# Fitting an antibody to a surface of mixed charge

Charged side chains shed water reluctantly, so a binder that covers them must offer partners in return. This site, on a 5'-nucleotidase C-terminal domain-containing protein from Akkermansia sp., sets an acidic loop among basic and aromatic residues. The binder is an antibody Fv, numbered sequentially along each chain. All structures and effects on binding here come from calculation, not experiment.

Target: MGVAGEDITHVTVGTFFCKAIQQASHSDIAIYNCGGVRARSHLCKGPIKIKDIYEMEPFREKVVTCSMSKADIEQLILSKFMSPSDDEGGILEVYCSGFSYQIMDGVTPSITSTLKNGVIYTVAMGDYLCNNFKFPQKGNGKPTGISVRSALIEYLKQIKELFNPPPPKLPIIKDTTFAL

Starting design: VH: QVQLVQSGAEVKKPGSSVKVSCKASGGTFTDYRIGWVRQAPGQGLEWVGSVDPLYDEANYARKFQGRVTITADKSSNIAYMELTSLRFEDTAVYYCARGKPRTPSGGGYRGSGAMLVWGQGTTVTVSS VL: QSALTQPPSASGSPGQSVTISCTGTYNNSGYRFFASWYQQHAGKVPKLMIFEVSKRASGVPDRFSGSKSGNTASLTVSGLQAEDEADYYCSSWDRSLKERVFGGGTKLTVL

Here is the predicted structure of the unmutated complex.
Amino acid sequence: MGVAGEDITHVTVGTFFCKAIQQASHSDIAIYNCGGVRARSHLCKGPIKIKDIYEMEPFREKVVTCSMSKADIEQLILSKFMSPSDDEGGILEVYCSGFSYQIMDGVTPSITSTLKNGVIYTVAMGDYLCNNFKFPQKGNGKPTGISVRSALIEYLKQIKELFNPPPPKLPIIKDTTFAL
Amino acid sequence: QVQLVQSGAEVKKPGSSVKVSCKASGGTFTDYRIGWVRQAPGQGLEWVGSVDPLYDEANYARKFQGRVTITADKSSNIAYMELTSLRFEDTAVYYCARGKPRTPSGGGYRGSGAMLVWGQGTTVTVSS
Amino acid sequence: QSALTQPPSASGSPGQSVTISCTGTYNNSGYRFFASWYQQHAGKVPKLMIFEVSKRASGVPDRFSGSKSGNTASLTVSGLQAEDEADYYCSSWDRSLKERVFGGGTKLTVL
Repeated sequence: MGVAGEDITHVTVGTFFCKAIQQASHSDIAIYNCGGVRARSHLCKGPIKIKDIYEMEPFREKVVTCSMSKADIEQLILSKFMSPSDDEGGILEVYCSGFSYQIMDGVTPSITSTLKNGVIYTVAMGDYLCNNFKFPQKGNGKPTGISVRSALIEYLKQIKELFNPPPPKLPIIKDTTFAL
Repeated sequence: QVQLVQSGAEVKKPGSSVKVSCKASGGTFTDYRIGWVRQAPGQGLEWVGSVDPLYDEANYARKFQGRVTITADKSSNIAYMELTSLRFEDTAVYYCARGKPRTPSGGGYRGSGAMLVWGQGTTVTVSS
Repeated sequence: QSALTQPPSASGSPGQSVTISCTGTYNNSGYRFFASWYQQHAGKVPKLMIFEVSKRASGVPDRFSGSKSGNTASLTVSGLQAEDEADYYCSSWDRSLKERVFGGGTKLTVL
């Protein structure tokens, strides 16, 4: 169905999820909860099989859309970053496509993004994120009738090969809180 | 239902090493981070480290850095903690514990460090 | 410096409320100070009571509650009962040191 052109990182798998649901729903942008992406340490170079898709997305999630402002999107991302957690590892909580963002982590964290004020975006997401993350449109996602798995499969058929993107110019999370 | 069963008690000499096993049954082994906590006689809880079996990544308390290795074997559902260069003050009960299962909303993909299910403990005695 | 400071002991009579504090350092305090709480009866393995500041673990009675203010977390036990007599430990992840830490523990005595 498709090929990993190299060993694919977890972040790239997360961006693949976002691009797939964005395209399938014809949305302006997409977001996806990092915890919903269940790749092993990486997706190995070579053929991508149906079982790999089922392993990456074992939850049978569905694609929904919400209409959101820049402020709503940024606050969703920032509030999840700041939410109580007992995680002992990475702190990236939200993958995205159609825009980029940076969190300045410090005593008072802040977020910036390429989103524009005064625009109402159609935002694709998984139904779990819609029903469980904190934002004004919580639980009110418009069903698309599309599963996340089918979106992944169709996107992969279109692109044929998956590659890691070049490293971003700026880190997604710029951490200034841990200088001793 | 997840259960954690640890290897039996060990008596070791100073300067030697010990490897404690923690076999998980029930649930999906890679859904849970496995932590290691010790308790010296009459003392409080002390975190040794943890491993994420999904990503094969470990964290260690600075006190044990360089002396501890924590691993997970996905094929057998066994986590291991190996402590080297043993000292008298390493005498303790060593617990493994597993975190809450990963959920799509769990804080990132690295797994919870909140220790929900505990093994029975393994007594390690360091004496000459 | 990332030690969690707890009082070594606390006490109360049956039916009263007791609050146990857990104070972190400046380096790991603020918005990311997210304590969990463990109960340990003598000779038993620890039991998770509270995680993510205020969430009760499954099967934990609602008379156990958690909160925080700044770099101080609190465990409150209301309607104190004899079986609440135990050692209580707070714990948190220290992002600057990349390690989990425990407080020194509080021995709760029911009078």

## Step 1

Heavy-chain Ser50His and light-chain Arg100Lys replace two partners of target Glu88, while light-chain Glu52Asn removes a negative charge near target Asp86. The variant is predicted to bind worse. Asn52 hydrogen-bonds to target Asp87, but His50 and Lys100 find no steady partners. Losing two bonds to Glu88 probably outweighs any relief of repulsion.

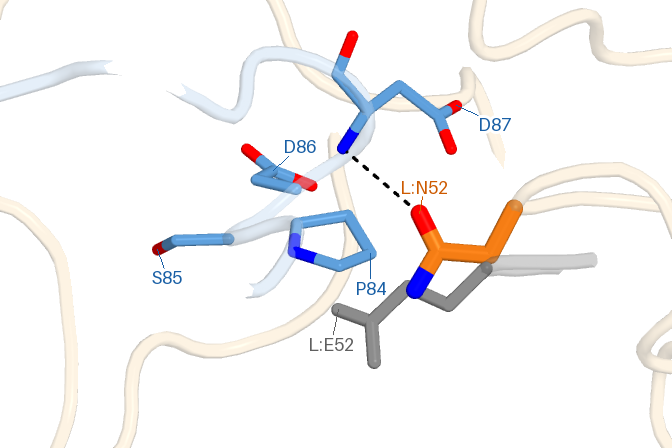
Light-chain Glu52Asn beside target Pro84 to Asp87, with the old side chain gray, the new orange and target residues blue. Each close-up shows one of several predicted models, with close polar atoms joined by dashes; the text counts only contacts that most of the models share.

## Step 2

The heavy-chain edits are Arg33Tyr, Gly108Tyr and Tyr109Gln. On the target, Arg33 forms a salt bridge with Glu88, Gly108 grazes Gly35 and Asp87, and Tyr109 rests against His10. Computed binding goes down. No reliable pose emerges, so lost charge pairing and crowding remain only possible causes.

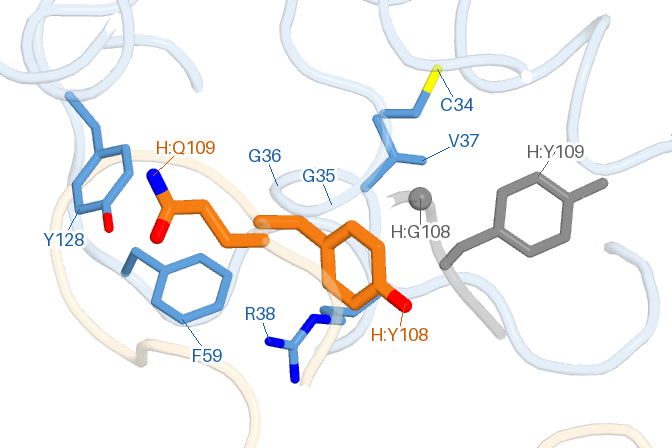
Heavy-chain Gly108Tyr and Tyr109Gln, overlaid on the earlier pose near target Cys34 to Arg38.

## Step 3

Heavy-chain Arg110Gln and Gly111His alter CDR-H3, where Arg110 lies against target Gly89 and Gly111 shares a backbone hydrogen bond with target Glu88. The modelled interaction gets weaker. Gln110 meets target Gly35, His111 loses the backbone bond, and heavy-chain Lys100 leaves target Asp86, suggesting a poorer fit to the acidic loop.

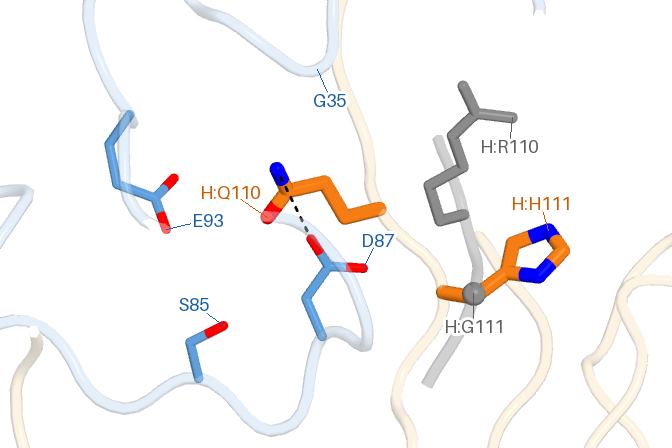
Heavy-chain Arg110Gln and Gly111His near target Gly35, Ser85 and Asp87.

## Step 4

Heavy-chain Glu57Thr changes a residue without steady contacts, and heavy-chain Arg102Gly removes a side chain lying against target Arg38. The pair is predicted to bind better and enters the working design. Neither new residue holds a contact, but the pose shifts, bringing heavy-chain Arg33 and Arg110 to target Asp86. Separating two positive charges may help, although neither edit is tested alone.

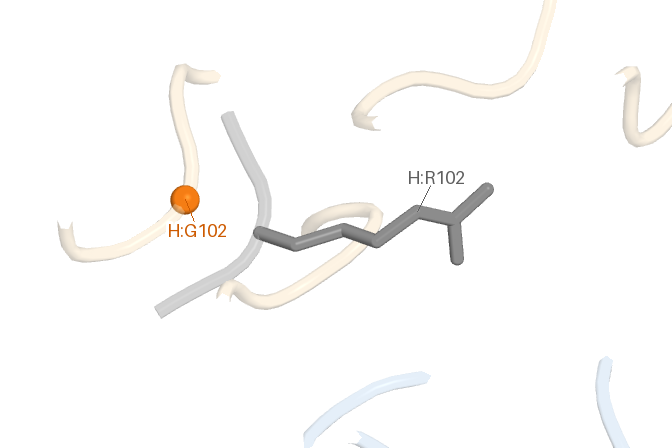
Heavy-chain Arg102Gly, with no target residue close enough to draw.

## Step 5

Heavy-chain Gly107Asp adds a carboxylate where glycine brushes target Gly35, Phe59, Tyr128 and their neighbours. This edit is expected to hurt. Asp107 pairs with target Lys80, but the pose moves and heavy-chain Arg33 and Arg110 lose target Asp86. One new salt bridge apparently cannot repay the rearrangement.

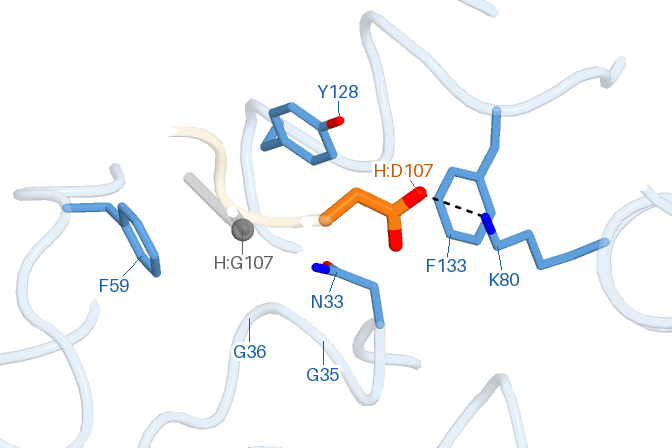
Heavy-chain Gly107Asp among target Phe59, Lys80 and Tyr128.

## Step 6

Heavy-chain Ser105Thr enlarges a residue skimming target Phe59 and Tyr128, while heavy-chain Arg110Ser removes a salt bridge to target Asp86. Computed binding falls. Thr105 only grazes target Phe59, and Ser110 target Ser85, so the missing charge pair is a plausible cause.

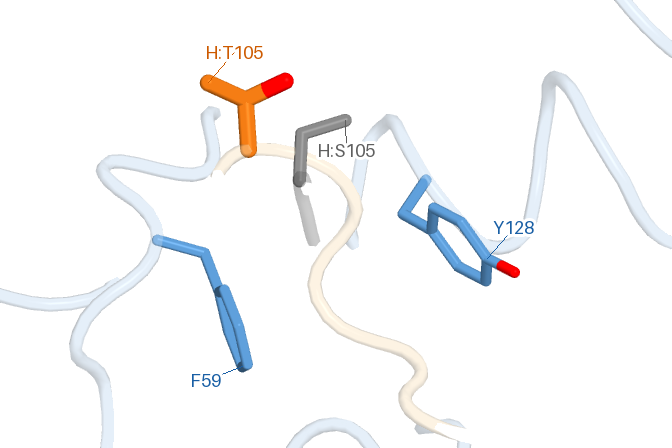
Heavy-chain Ser105Thr near target Phe59 and Tyr128.

## Step 7

Heavy-chain Pro53Thr, Ser105Asp and Gly106Asn come together. Pro53 has no steady contact, and the other two lightly touch target Phe59 and Tyr128. The result is predicted to bind worse. In a shifted pose, Asp105 packs against target Tyr128 and bonds through its backbone to target Lys80, while Thr53 and Asn106 engage little. Heavy-chain Arg33 and Arg110 lose target Asp86, perhaps outweighing the gains.

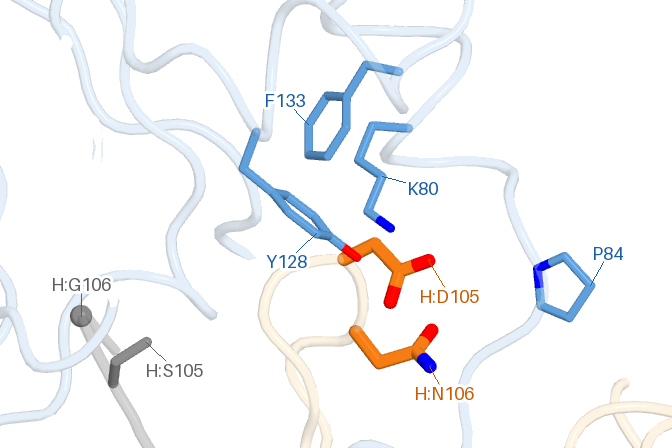
Heavy-chain Ser105Asp and Gly106Asn near target Lys80, Pro84 and Tyr128.

## Step 8

Heavy-chain Ser105Asp, at the fringe of target Tyr128, is now combined with light-chain Phe34Leu, which replaces a ring resting on target Pro84. Computed binding stays about level, and the working design stands. Asp105 contacts target Ser85 and Tyr128, and Leu34 spans target Pro84 and Asp86. Bonds lost to the acidic loop as the pose shifts may cancel these gains.

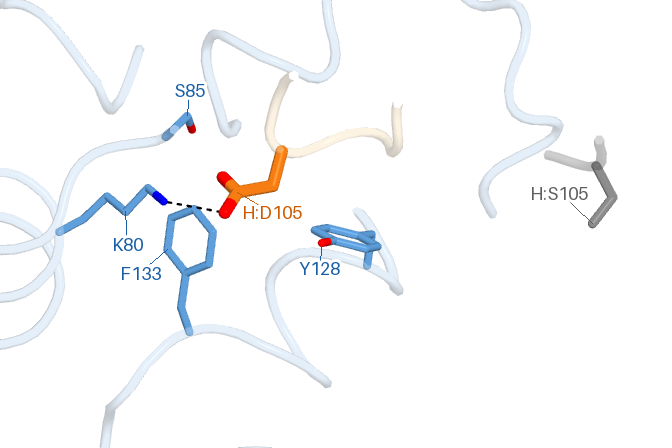
Heavy-chain Ser105Asp near target Lys80, Ser85 and Tyr128.

## Step 9

Heavy-chain Thr57Glu restores the original residue at a position without steady contacts. It accompanies heavy-chain Gly106Asn, at the edge of target Phe59, Glu61 and Tyr128, and light-chain Phe34Leu, against target Pro84. The modelled interaction gets stronger, and all three are carried forward.

In the new pose, Glu57 packs against target Arg40 and hydrogen-bonds to target Ser41, while heavy-chain Asp52 pairs with target Arg38. Leu34 adds target Asp86 to its contacts, and Asn106 has none. Acidic CDR-H2 plausibly suits this basic patch, but Glu57 lacked these contacts at the start and cannot take sole credit.

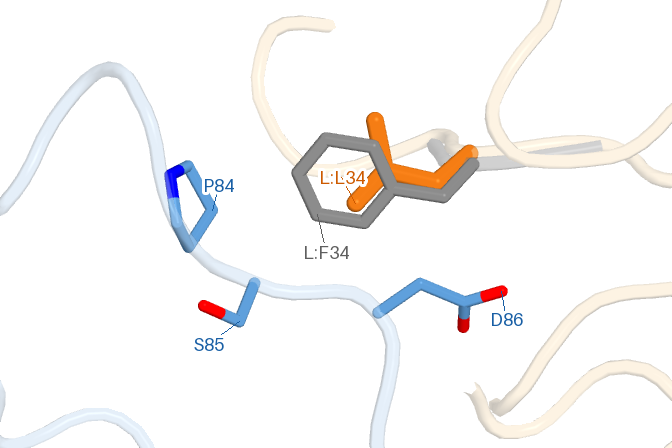
Light-chain Phe34Leu beside target Pro84, Ser85 and Asp86.

## Step 10

Heavy-chain Ser105Asp is tried alone, with the serine now packed against target Tyr128. The edit is expected to help and joins the working design. Asp105 keeps that packing, bonds through its backbone to target Ser85 and forms a salt bridge with target Lys80. That bridge is absent in steps 7 and 8, suggesting that the carboxylate pays only when the surrounding loops position it well.

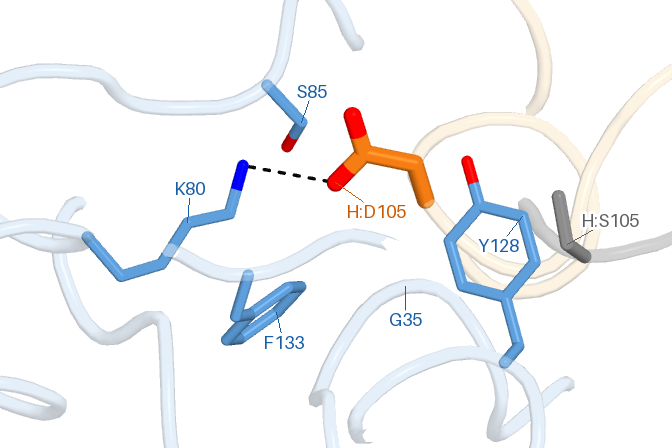
Heavy-chain Ser105Asp among target Lys80, Ser85, Tyr128 and Phe133.

## Step 11

The heavy-chain edits are Tyr55Trp, Glu57Asn and Gly108Phe. On the target, Tyr55 covers Arg38 to Arg40, Glu57 holds Ser41, and Gly108 bonds to the Gly35 backbone. Computed binding drops sharply. Phe108 keeps its backbone bond and adds packing, but Trp55 retains only target Arg40, Asn57 disengages, and heavy-chain Asp52 loses target Arg38. Extra aromatic surface seems a poor substitute for this polar network.

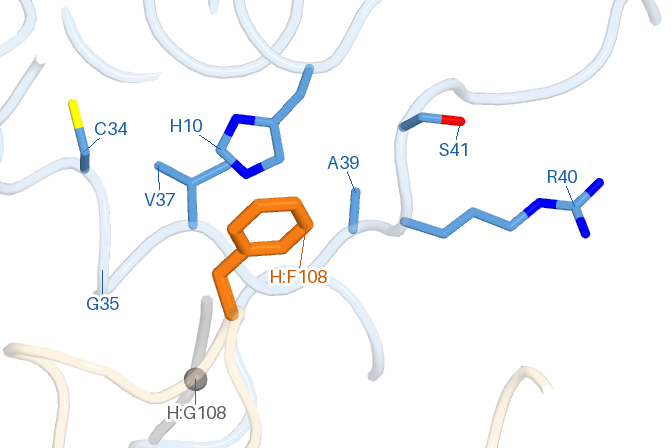
Heavy-chain Gly108Phe near target His10, Gly35 and Ala39.

## Step 12

Heavy-chain Arg33Ala and Tyr55Ser shorten the partners of target Glu88 and Arg38, respectively. Light-chain Tyr31Arg replaces a ring that lies on target Phe81, Met82 and Pro109 and hydrogen-bonds to target Asp105. The variant is predicted to bind far worse. Arg31 pairs with target Asp105, but Ser55 keeps only target Arg40, and Glu88 loses heavy-chain Ala33, Ser50 and Asn59 as partners. Disrupting two patches at once probably explains the large effect.

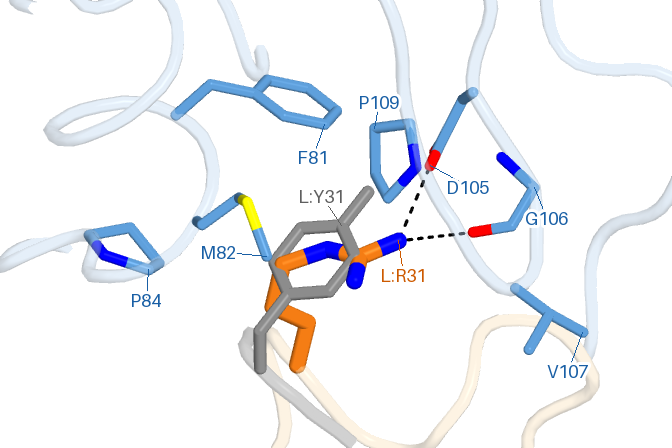
Light-chain Tyr31Arg near target Phe81, Met82 and Asp105.

## Step 13

Heavy-chain Pro104Ser alters a residue nestled against target Phe59, Glu61 and Tyr128. Light-chain Asn28Asp changes a partner of target Thr177, and light-chain Tyr31Arg again replaces the ring on target Phe81. The modelled interaction gets much weaker. Ser104 merely brushes Tyr128, Asp28 loses contact, and Arg31 keeps only target Met82 and Pro109. All three lose contacts, so the cost may be shared.

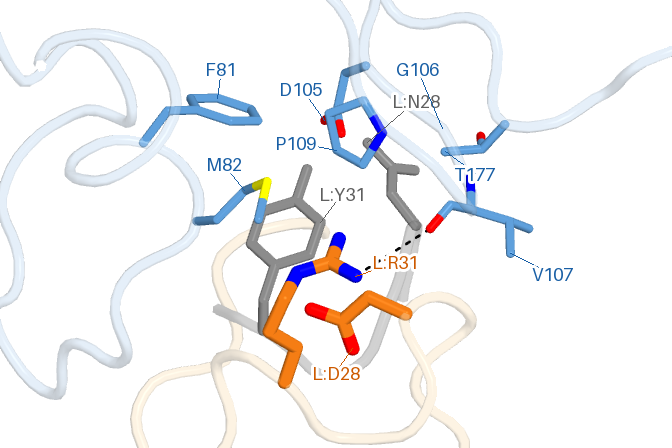
Light-chain Tyr31Arg and Asn28Asp near target Phe81, Asp105 and Thr177.

## Step 14

Heavy-chain Asp52Asn and Tyr55His change two partners of target Arg38, while heavy-chain Gly108Lys adds a charge where glycine bonds to target Gly35. These edits are expected to hurt greatly. Neutral Asn52 loses the salt bridge, His55 makes only glancing contact, and Lys108 approaches Arg38. The basic patch thus trades an opposite charge for a like one, a likely penalty.

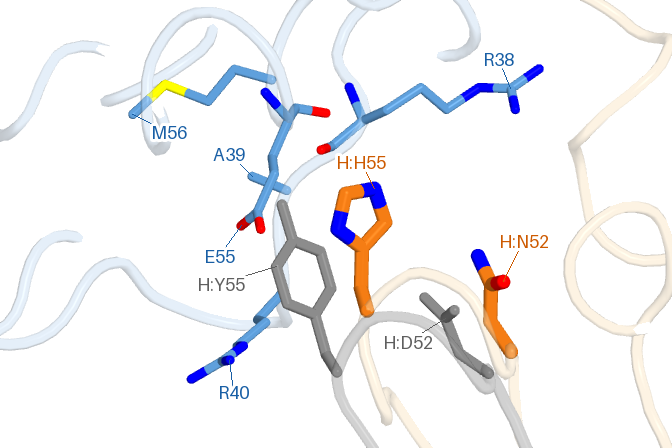
Heavy-chain Tyr55His and Asp52Asn near target Arg38, Ala39 and Arg40.

## Step 15

Heavy-chain Pro104Arg replaces the proline that packs against target Phe59, Glu61 and Tyr128 and bonds through its backbone to target Asn33 and Gly36. Computed binding goes down. Arg104 keeps these partners and forms a salt bridge with Glu61, yet heavy-chain Thr30, Asp52 and Leu54 all lose target Arg38. The local gain apparently costs more elsewhere.

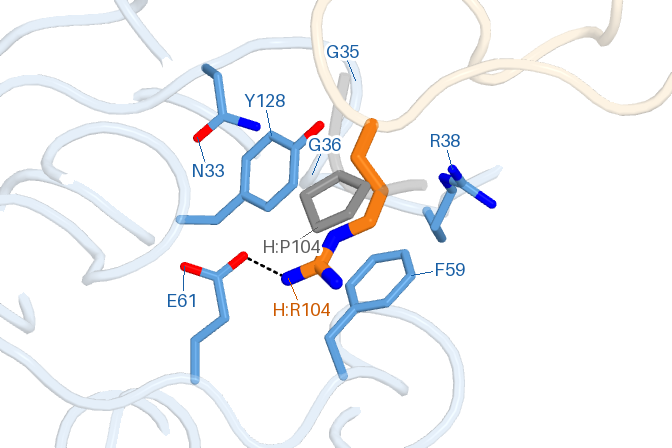
Heavy-chain Pro104Arg among target Arg38, Phe59, Glu61 and Tyr128.

## What the predictions favor

The best design is that of step 10, which differs from the start by heavy-chain Arg102Gly, Ser105Asp and Gly106Asn and light-chain Phe34Leu. It is predicted to bind far better than the start, with a moderately confident interface.

Final design: VH: QVQLVQSGAEVKKPGSSVKVSCKASGGTFTDYRIGWVRQAPGQGLEWVGSVDPLYDEANYARKFQGRVTITADKSSNIAYMELTSLRFEDTAVYYCARGKPGTPDNGGYRGSGAMLVWGQGTTVTVSS VL: QSALTQPPSASGSPGQSVTISCTGTYNNSGYRFLASWYQQHAGKVPKLMIFEVSKRASGVPDRFSGSKSGNTASLTVSGLQAEDEADYYCSSWDRSLKERVFGGGTKLTVL

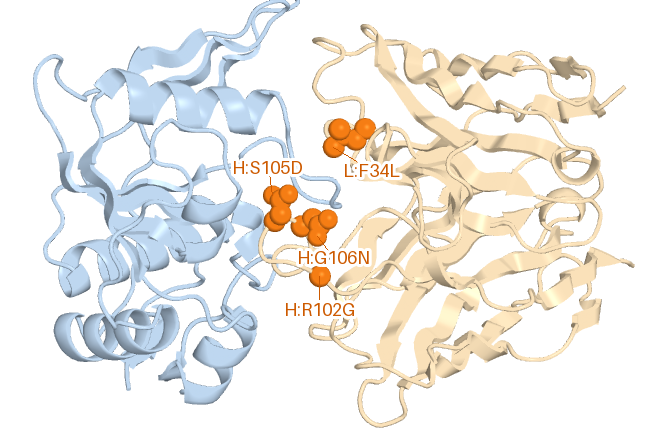
The final complex, with the target pale blue, the binder pale orange and side chains that differ from the start as orange spheres.

The predictions favor matching charge patch by patch. The target's Asp86 to Glu88 stretch wants positive charges and hydrogen-bond donors, supplied by heavy-chain Arg33, Ser50 and Asn59 and light-chain Arg95 and Arg100. Target Arg38 to Ser41 suits the carboxylates of heavy-chain Asp52 and Glu57, with Tyr55 packed alongside, while target Lys80 suits a well-placed heavy-chain Asp105.

Rings cover the less polar surfaces, with heavy-chain Pro104 on target Phe59 and Tyr128, and light-chain Tyr31 on target Phe81 and Met82. Many of these preferences are inferred from grouped edits. The models argue against stripping partners from target Glu88, placing positive charge beside target Arg38, and adding a salt bridge that displaces several existing contacts.